# Loop substitutions in an antibody Fv against a bacterial rhodanese domain

The starting design was an antibody Fv with a long, strongly acidic CDR-H3, and it had no reliably predicted position on its target, a bacterial rhodanese domain-containing protein. All structures and binding changes came from a model's assessment of each variant, and none was measured.

Target sequence: MEHISADELHNRVANLSSEDLILDVRSPSEFNEGHIEGAQNTPHEEVTSEVDGLKTYKTVYVHCKMGGRAKMAAEALEGAGLENIVCVSDGGMQRWTDMGWPMVK

Starting design: VH: EVQLVESGGGLVQPGGSLRLSCAASGFTFDFNPMHWVRQAPGKGLEWVASILAFIGRTSYADSVKGRFTISADTSKNTAYLQMNSLRAEDTAVYYCAREFLDEDDDDDDDGLYLYWGQGTLVTVSS VL: DIQMTQSPSSLSASVGDRVTITCRASQSIYNFLAWYQQKPGKAPKLLIYSQGSLASGVPSRFSGSRSGTDFTLTISSLQPEDFATYYCQQDNPLYPLTFGQGTKVEIK

Structure prediction before any mutation:
Amino acid sequence: MEHISADELHNRVANLSSEDLILDVRSPSEFNEGHIEGAQNTPHEEVTSEVDGLKTYKTVYVHCKMGGRAKMAAEALEGAGLENIVCVSDGGMQRWTDMGWPMVK
Amino acid sequence: EVQLVESGGGLVQPGGSLRLSCAASGFTFDFNPMHWVRQAPGKGLEWVASILAFIGRTSYADSVKGRFTISADTSKNTAYLQMNSLRAEDTAVYYCAREFLDEDDDDDDDGLYLYWGQGTLVTVSS
Amino acid sequence: DIQMTQSPSSLSASVGDRVTITCRASQSIYNFLAWYQQKPGKAPKLLIYSQGSLASGVPSRFSGSRSGTDFTLTISSLQPEDFATYYCQQDNPLYPLTFGQGTKVEIK
């Protein structure tokens, strides 16, 4: 699967369409404190329950706070048969917050 | 609460075989990779093999390819290392290790780290 | 494979000294770098994960930092219990685990 940084995700965000999904695998509490607009939240422990729905997207960008949960979630999803994954494995919402990039609540 | 217990080490002649086990407790065997890492006497740490048990993905160091096979039994929370065609240079303490996420709320990092067993000694000698 | 080049291979130091150990990765490993301490006859013990996060129960005199593919473990004031061998370890998802060759910290 492809691996990108949070900076690369930020560069791509303006060009994503409704065919793409940003999947935030942090806790619901972290998500509610601020997240990328349009992101869906599924905690990393629960991601395999969503595989069938995730297969409908062209590309699923998996991210978390700093990359660790994203790596685990992306590997679990790949093992459950998802093939359209891009893992945000260097940074995440910590980098997003540090750079002051747009977020919603 | 998490424990990894290696077993199956011992003395074996060159060309012989051993099967190592890594029994895990305190967590459910899941998507997290399990690894075998060895350390020859007076030497550094050397990765040997990895498995993602849910998907059956395995990988091996070049020094052991074709001789060693990593496997897992998720119903027993146990990983295995089948070692065939053993050589003197395979003499080492063999550790099993599992990747963990830091789950402590005070540490908001998505950190991955290895949790280690205590090791089992394999000696390959005539 | 990703090579981890760790330096120095050994050093001698006194209690109270500032100690710096470096690892260089041959390719990007993102933030997936850990530092371990190992004493003779024992399994490695985690010190630092995610390049700079301090593991639970590890004294604040230990710190880690990153500049690109260069990673540093610093012990700000060496204590008697810190005489050990230190290893860096990378876990980039695209590559097998690799370790630095180790740095033995000895009493001067």
């Amino acid at each position: 699967m492809e691996h990108i940084s949070a900076d690369e995700l930020h560069n791509r965000v303006a060009n994503l369409s409704s065919e793409d999904l940003i999947l935030d695998v942090r806790s619901p509490s972290e998500f509610n404190e601020g997240h990328i607009e349009g992101a869906q939240n599924t905690p990393h422990e629960e991601v395999t329950s969503e595989v069938d729905g995730l297969k409908t997207y062209k590309t699923v960008y998996v991210h978390c706070k700093m990359g660790g949960r994203a790596k685990m979630a992306a590997e679990a999803l790949e093992g459950a048969g998802l093939e359209n994954i891009v893992c945000v494995s260097d940074g995440g919402m910590q980098r997003w917050t540090d750079m002051g990039w747009p977020m919603v609540k | 609460e998490v424990q990894l217990v290696e077993s199956g080490g011992g003395l074996v002649q060159p060309g012989g075989s051993l099967r190592l086990s890594c029994a895990a407790s305190g967590f459910t065997f899941d998507f997290n990779p399990m690894h075998w890492v060895r350390q020859a006497p007076g030497k550094g740490l050397e990765w040997v093999a990895s498995i993602l048990a849910f998907i059956g993905r395995t990988s091996y160091a070049d020094s052991v390819k074709g001789r060693f096979t990593i496997s897992a039994d998720t119903s027993k929370n146990t990983a295995y290392l089948q070692m065939n065609s053993l050589r003197a240079e395979d003499t080492a303490v063999y550790y099993c290790a599992r990747e963990f996420l830091d789950e402590d709320d005070d540490d908001d990092d998505d950190g991955l780290y290895l949790y280690w067993g205590q090791g089992t000694l394999v000696t390959v000698s005539s | 494979d990703i090579q981890m080049t760790q330096s120095p291979s050994s050093l001698s130091a006194s209690v109270g000294d500032r100690v710096t150990i470096t690892c260089r990765a041959s390719q990007s490993i993102y933030n997936f770098l850990a530092w371990y301490q190992q004493k003779p006859g024992k399994a490695p013990k985690l010190l630092i994960y995610s390049q700079g996060s301090l593991a639970s129960g590890v004294p604040s005199r230990f710190s880690g930092s990153r500049s690109g593919t260069d990673f540093t473990l610093t012990i700000s004031s060496l204590q008697p219990e810190d005489f050990a061998t230190y290893y860096c370890q990378q876990d980039n998802p695209l590559y097998p685990l690799t370790f630095g060759q180790g740095t033995k910290v000895e009493i001067k």

Binder residues are marked HC (heavy chain) or LC (light chain), and numbering runs sequentially along each chain instead of following an antibody scheme. Each variant was built from, and compared with, the best design up to that point, called the reference.

## The heavy-chain loops and CDR-L3

HC F54L+L112M underperformed the starting design in silico. It removed an aromatic ring from CDR-H2 and put a flexible, unbranched side chain in place of a CDR-H3 leucine. Both sites stayed hydrophobic, and neither design was placed well enough for contacts to explain the difference.

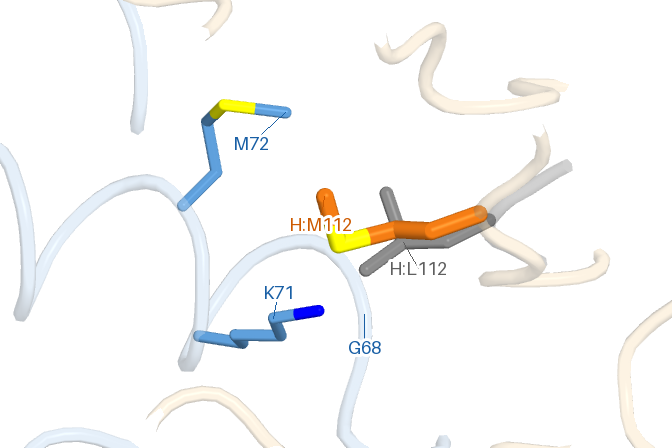
HC L112M is shown near target G68, K71 and M72, with the old side chain in gray, the new one in orange and target residues in blue. In every panel, a dashed line is a polar contact in that particular model; the text goes by what most predictions agree on, which may be fewer bonds.

With HC I55T+L101Y and LC P93T, predicted affinity fell. Each substitution introduced a hydroxyl at a nonpolar position, and losing the proline may also have loosened CDR-L3. The binding geometry remained undefined, so no single cause could be identified.

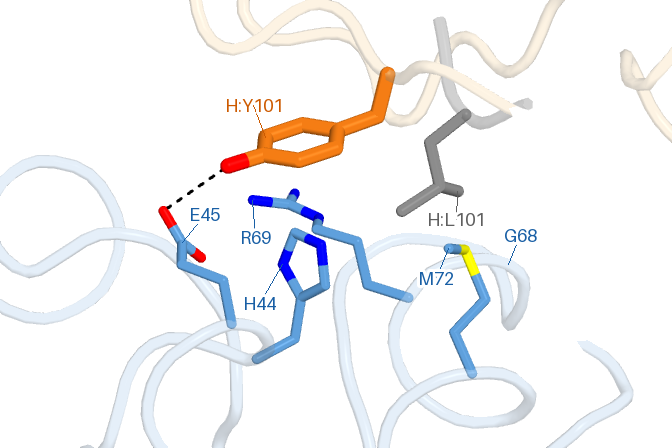
HC L101Y is drawn with target H44, E45, G68, R69 and M72.

The variant carrying HC L101H+D108E and LC D91E was less likely to bind, by the model. A CDR-H3 leucine became a polar ring, while two acids grew by one methylene each and kept their charge. There were again no dependable contacts to interpret.

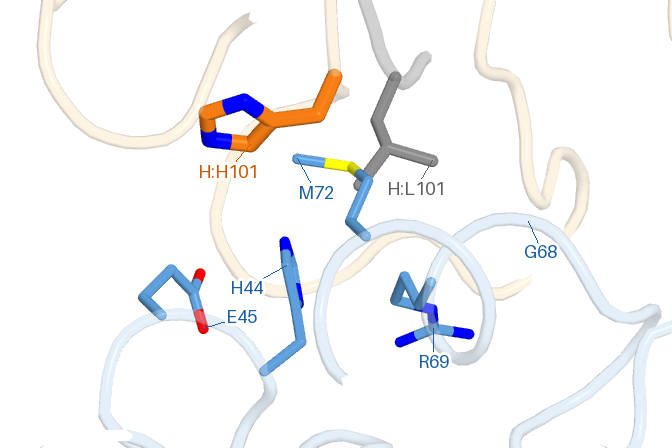
HC L101H appears beside target H44, E45, G68, R69 and M72.

HC F31I+L52I with LC D91L left predicted affinity about the same. The heavy-chain substitutions kept CDR-H1 and CDR-H2 hydrophobic while changing their shape, and the light-chain one removed a negative charge. The Fv still did not settle on a site.

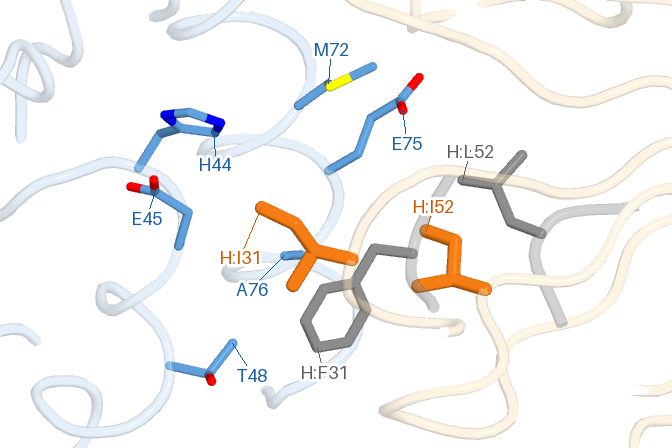
HC F31I+L52I is shown with target H44, E45, T48, M72, E75 and A76.

For HC R57S+D108G with LC D91Y, the predicted effect was negative. Three charged side chains were replaced, and the glycine probably made CDR-H3 more flexible. Without a defined complex, the reason for the decline stayed unclear.

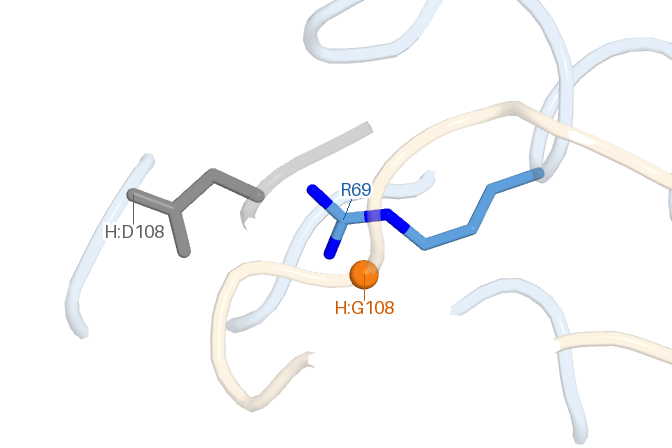
HC D108G is shown near target R69, with the old binder laid onto the new pose.

HC F31L with LC D91F+P93S lowered predicted affinity. CDR-H1 lost an aromatic ring, while CDR-L3 gained one and gave up a backbone-restraining proline. Placement on the target remained uncertain.

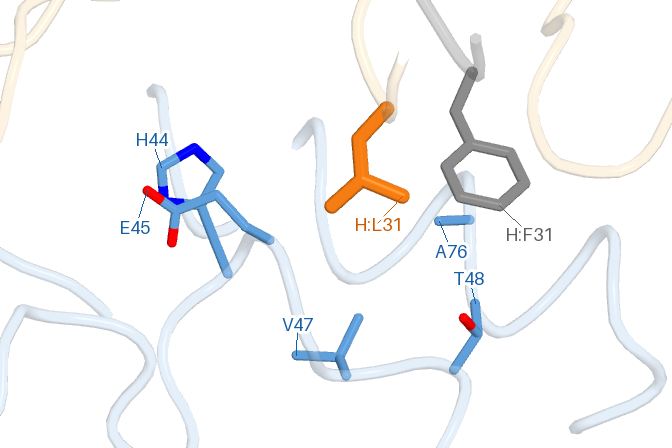
HC F31L is drawn among target H44, E45, V47, T48 and A76.

HC N32S+L112F underperformed in silico. It shortened a polar side chain in CDR-H1 and enlarged a hydrophobic one in CDR-H3, again without yielding interpretable contacts. The starting design remained the reference.

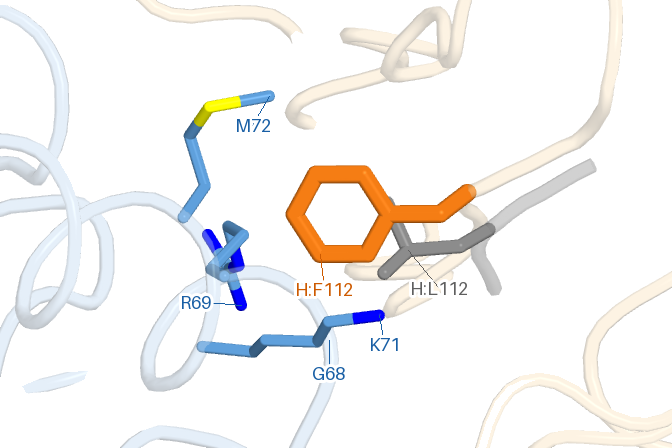
HC L112F appears with target G68, R69, K71 and M72.

With HC I55V+G111Y and LC N92L, predicted affinity rose, and this variant became the reference. The Fv now adopted a well-defined position in which all three new side chains met the target. HC V55 in CDR-H2 lay against target G79, where the absence of a side chain lets a small hydrophobic group approach the helix closely. HC Y111 in CDR-H3 rested on target M66, and LC L92 in CDR-L3 on target H3. Added nonpolar contact plausibly helped, as may the stiffening that comes with replacing a glycine, but the three contributions could not be separated.

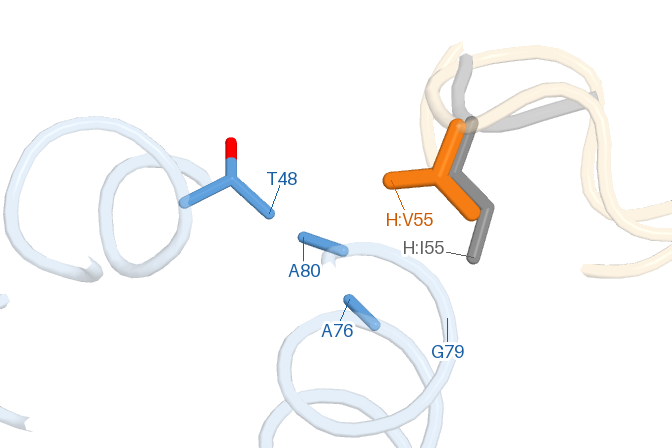
HC I55V is shown with target T48, A76, G79 and A80, with the old binder laid onto the new pose.

The predicted effect of HC L52K+D109M was strongly negative. In the reference, HC L52 of CDR-H2 lay against target E75, and HC D109 of CDR-H3 formed a salt bridge with target K65. The variant could no longer be placed reliably. Although a lysine near a glutamate might look attractive, the leucine may have supplied a nonpolar fit that lysine could not. Methionine also could not maintain the salt bridge, so either substitution could have been responsible.

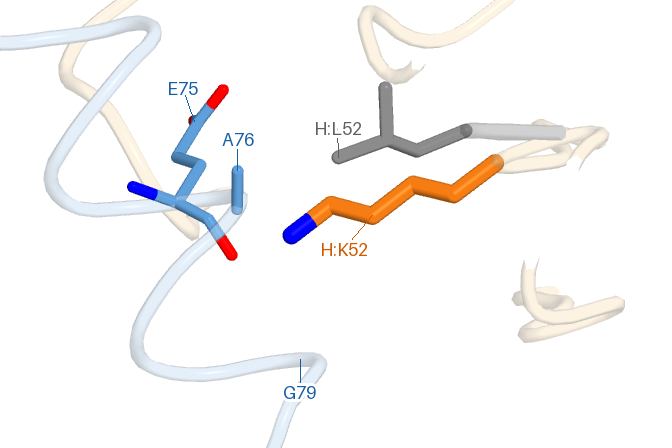
HC L52K is shown near target E75, A76 and G79, with the variant laid onto the earlier design's pose.

## The light-chain contacts and neighbouring heavy-chain residues

HC N32S with LC F32W performed about as well as the reference in silico and was not adopted. The shorter HC S32 only grazed target M72, which the asparagine had leaned on. In CDR-L1, LC W32 kept the phenylalanine's contact with target K71, reached target G67 and donated a hydrogen bond to the backbone of target S89, which phenylalanine cannot do. Elsewhere, the binder's backbone gained hydrogen bonds to target K65 and H3, while HC D110 lost its packing against target K65 and LC Y30 against target S89. These gains and losses may have cancelled out.

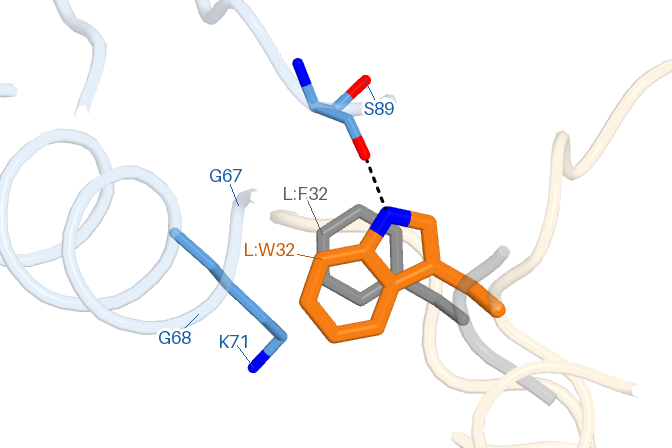
LC F32W is drawn with target G67, G68, K71 and S89.

LC Y30H+P93G was far less likely to bind, by the model. LC Y30 had hydrogen-bonded to the backbone of target H3 and touched target H3, S89 and D90, while LC P93 had sat against target H3, K71 and E75. No dependable arrangement survived in the variant. Histidine has less reach than tyrosine, and glycine lacks both the surface and the rigidity of proline, so either could have weakened the light chain's hold.

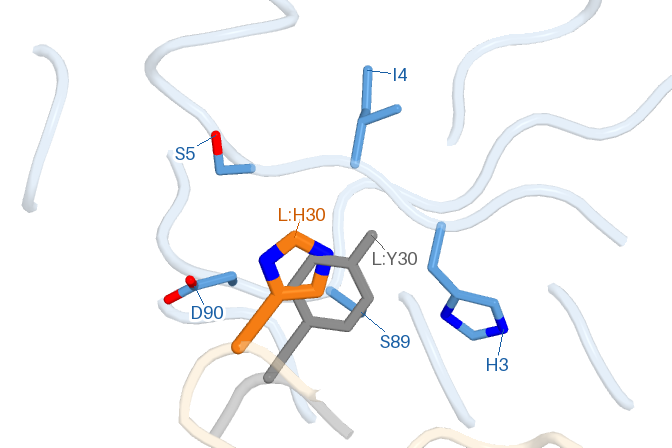
LC Y30H appears beside target H3, I4, S5, S89 and D90.

HC N32S+L112I with LC F32W outperformed the reference in silico, and all three substitutions were carried forward. HC S32 and LC W32 made the same contacts as in the earlier neutral pair, so the comparison pointed to HC L112I as the source of the gain in this background. Isoleucine touched the same helical target residues as leucine, namely G68, K71 and M72, and those contacts alone did not explain the improvement. Its branch close to the backbone may have fitted this surface better or steadied CDR-H3. The gain came despite the loss of a salt bridge between LC R66 and target D90.

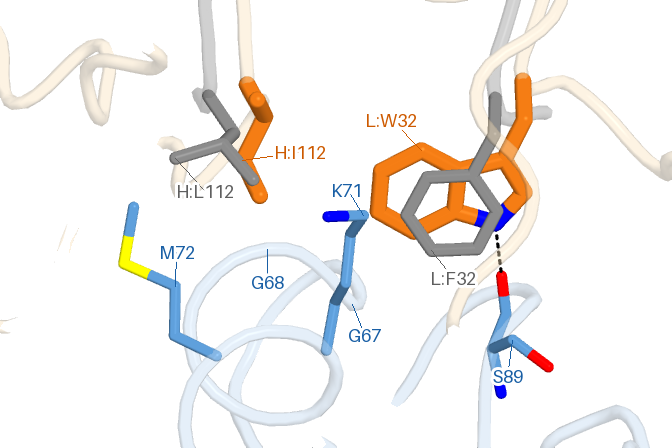
HC L112I and LC F32W are shown with target G67, G68, K71, M72 and S89.

For HC Y111L with LC W32F+L94Y, predicted affinity fell. HC L111 still met target M66, as the tyrosine had. Returning to LC F32 gave up the contact with target G67 and the hydrogen bond to target S89. In CDR-L3, LC Y94 retained contacts with target M1 and E78 and a backbone hydrogen bond to target E75, but no longer lay against that glutamate. HC F54 also lost contact with target T48. Several small losses may have added up.

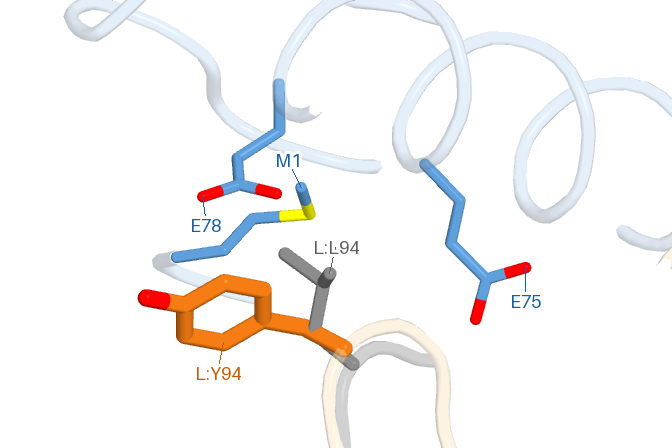
LC L94Y is drawn with target M1, E75 and E78.

## CDR-H3 and the loops around it

With HC L101H+D109S, predicted affinity dropped sharply. HC L101 had been seated among target H44, G68, R69 and M72, whereas HC D109 by now only brushed target K65 and M66. The variant had no well-defined position on the target. The leucine's fuller contact made its replacement by a polar ring the likelier cause, although the two substitutions were not tested separately.

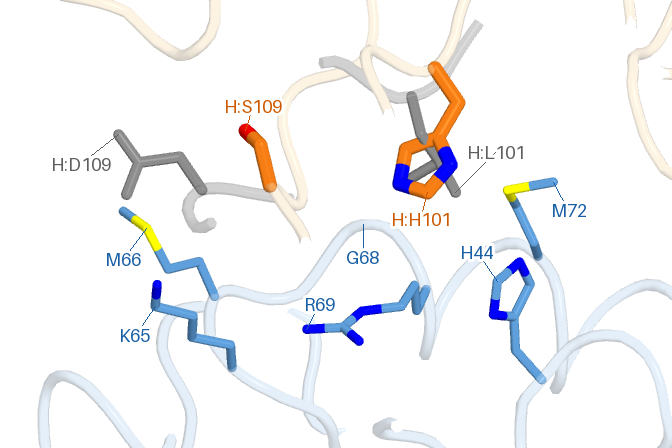
HC L101H+D109S is shown with target H44, K65, M66, G68, R69 and M72.

HC L101A+D110E underperformed by a wide margin in silico. In the reference, HC D110 hydrogen-bonded to the backbone of target K65, M66, G67 and G68 and formed a salt bridge with target R69. The variant could not be positioned with confidence. A loop that cradles a carboxylate in this way is likely to be sensitive to side-chain length, so glutamate may have fitted poorly despite its identical charge. Alanine also removed most of the hydrophobic surface of HC L101, an equally plausible cause.

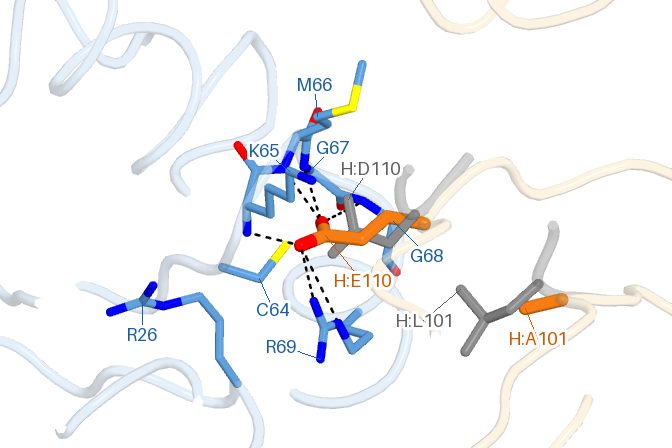
HC L101A+D110E appears with target R26, C64, K65, M66, G67, G68 and R69.

HC F31K with LC Y30R had a negative predicted effect. The ring of HC F31 had rested on target H44 and E45, but the lysine found no stable partner, even with that acid nearby. LC R30 stayed against target D90 without forming a salt bridge and lost the tyrosine's hydrogen bond to target H3. The backbone hydrogen bond from LC L94 to target E75 also disappeared. Flexible positive side chains seemed a poor exchange for these aromatic rings.

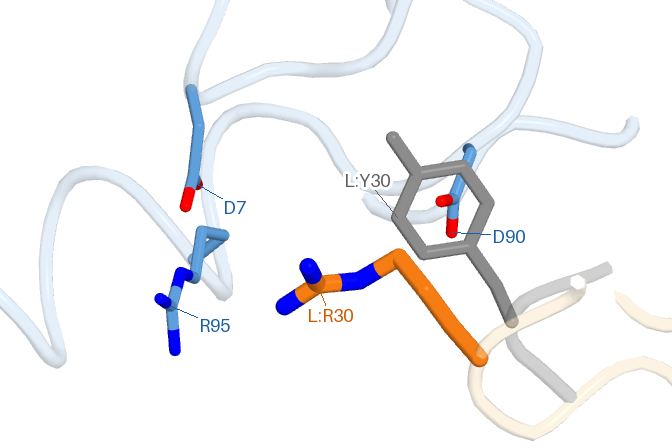
LC Y30R is shown near target D7, D90 and R95, with the old binder laid onto the new pose.

HC D107S with LC L94F was more likely to bind, by the model, and became the reference. HC D107 had made only marginal contact with target K65, and the serine made no lasting contact. Whereas LC L94 had touched target M1, E75 and E78, the phenylalanine lay along the helix at target K71, M72 and E75. Elsewhere, HC V55 reached target A80, LC W32 reached target G68, and the backbone of LC D91 hydrogen-bonded to target K71. HC E99 lost its salt bridge with target K71 but also its repulsive proximity to target E75, and HC D108 lost a backbone hydrogen bond to target K65. The ring's fit on the helix was a plausible source of the gain, though the serine may have contributed.

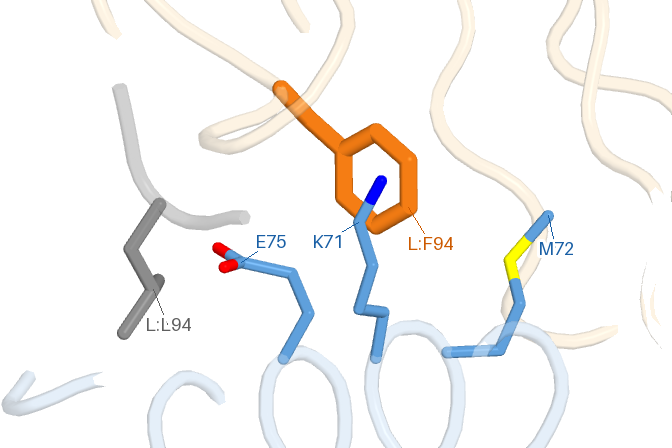
LC L94F is shown with target K71, M72 and E75, with the old binder laid onto the new pose.

## The whole interface

This last variant was the best overall, with predicted affinity far above that of the starting design and a confidently modelled interface. It carried HC N32S+I55V+D107S+G111Y+L112I and LC F32W+N92L+L94F.

Final design: VH: EVQLVESGGGLVQPGGSLRLSCAASGFTFDFSPMHWVRQAPGKGLEWVASILAFVGRTSYADSVKGRFTISADTSKNTAYLQMNSLRAEDTAVYYCAREFLDEDDDSDDDYIYLYWGQGTLVTVSS VL: DIQMTQSPSSLSASVGDRVTITCRASQSIYNWLAWYQQKPGKAPKLLIYSQGSLASGVPSRFSGSRSGTDFTLTISSLQPEDFATYYCQQDLPFYPLTFGQGTKVEIK

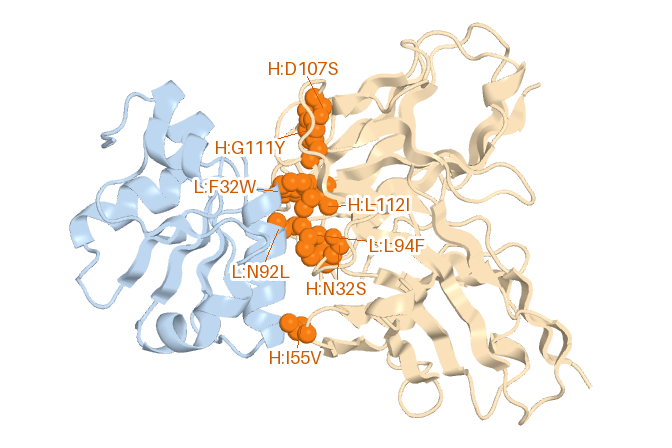
The final complex is shown with the target in pale blue, the binder in pale orange and the side chains that differ from the start as orange spheres.

The predictions favored a binder that covered the target helix from G68 to A80 with closely fitting hydrophobic side chains. HC L101 and HC I112 met target G68 and M72, LC F94 covered target K71, M72 and E75, and HC L52 and HC V55 continued the contact toward target G79 and A80. Aromatic residues flanked this core, with HC F31 at target H44 and E45, HC F54 at target T48, LC Y30 at target D90 and LC W32 between target K71 and S89. LC L92 added a contact with target H3.

The main polar anchor was the short acid HC D110, which engaged the target backbone at K65 and M66 and paired with target R69. Hydrogen bonds from LC Y95 to target E75, from HC R57 to the backbone of target E78, and between the CDR-L3 backbone and target K71 supported it.

The clearest single preference was for isoleucine over leucine at HC 112, and the other lessons rested on combined substitutions. Within that limit, the predictions favored keeping leucine at HC 101, aspartate at HC 109 and HC 110, tyrosine at LC 30 and proline at LC 93. They also favored avoiding lysine or arginine in place of the packing residues at HC 31, HC 52 and LC 30, even where a target acid lay close by.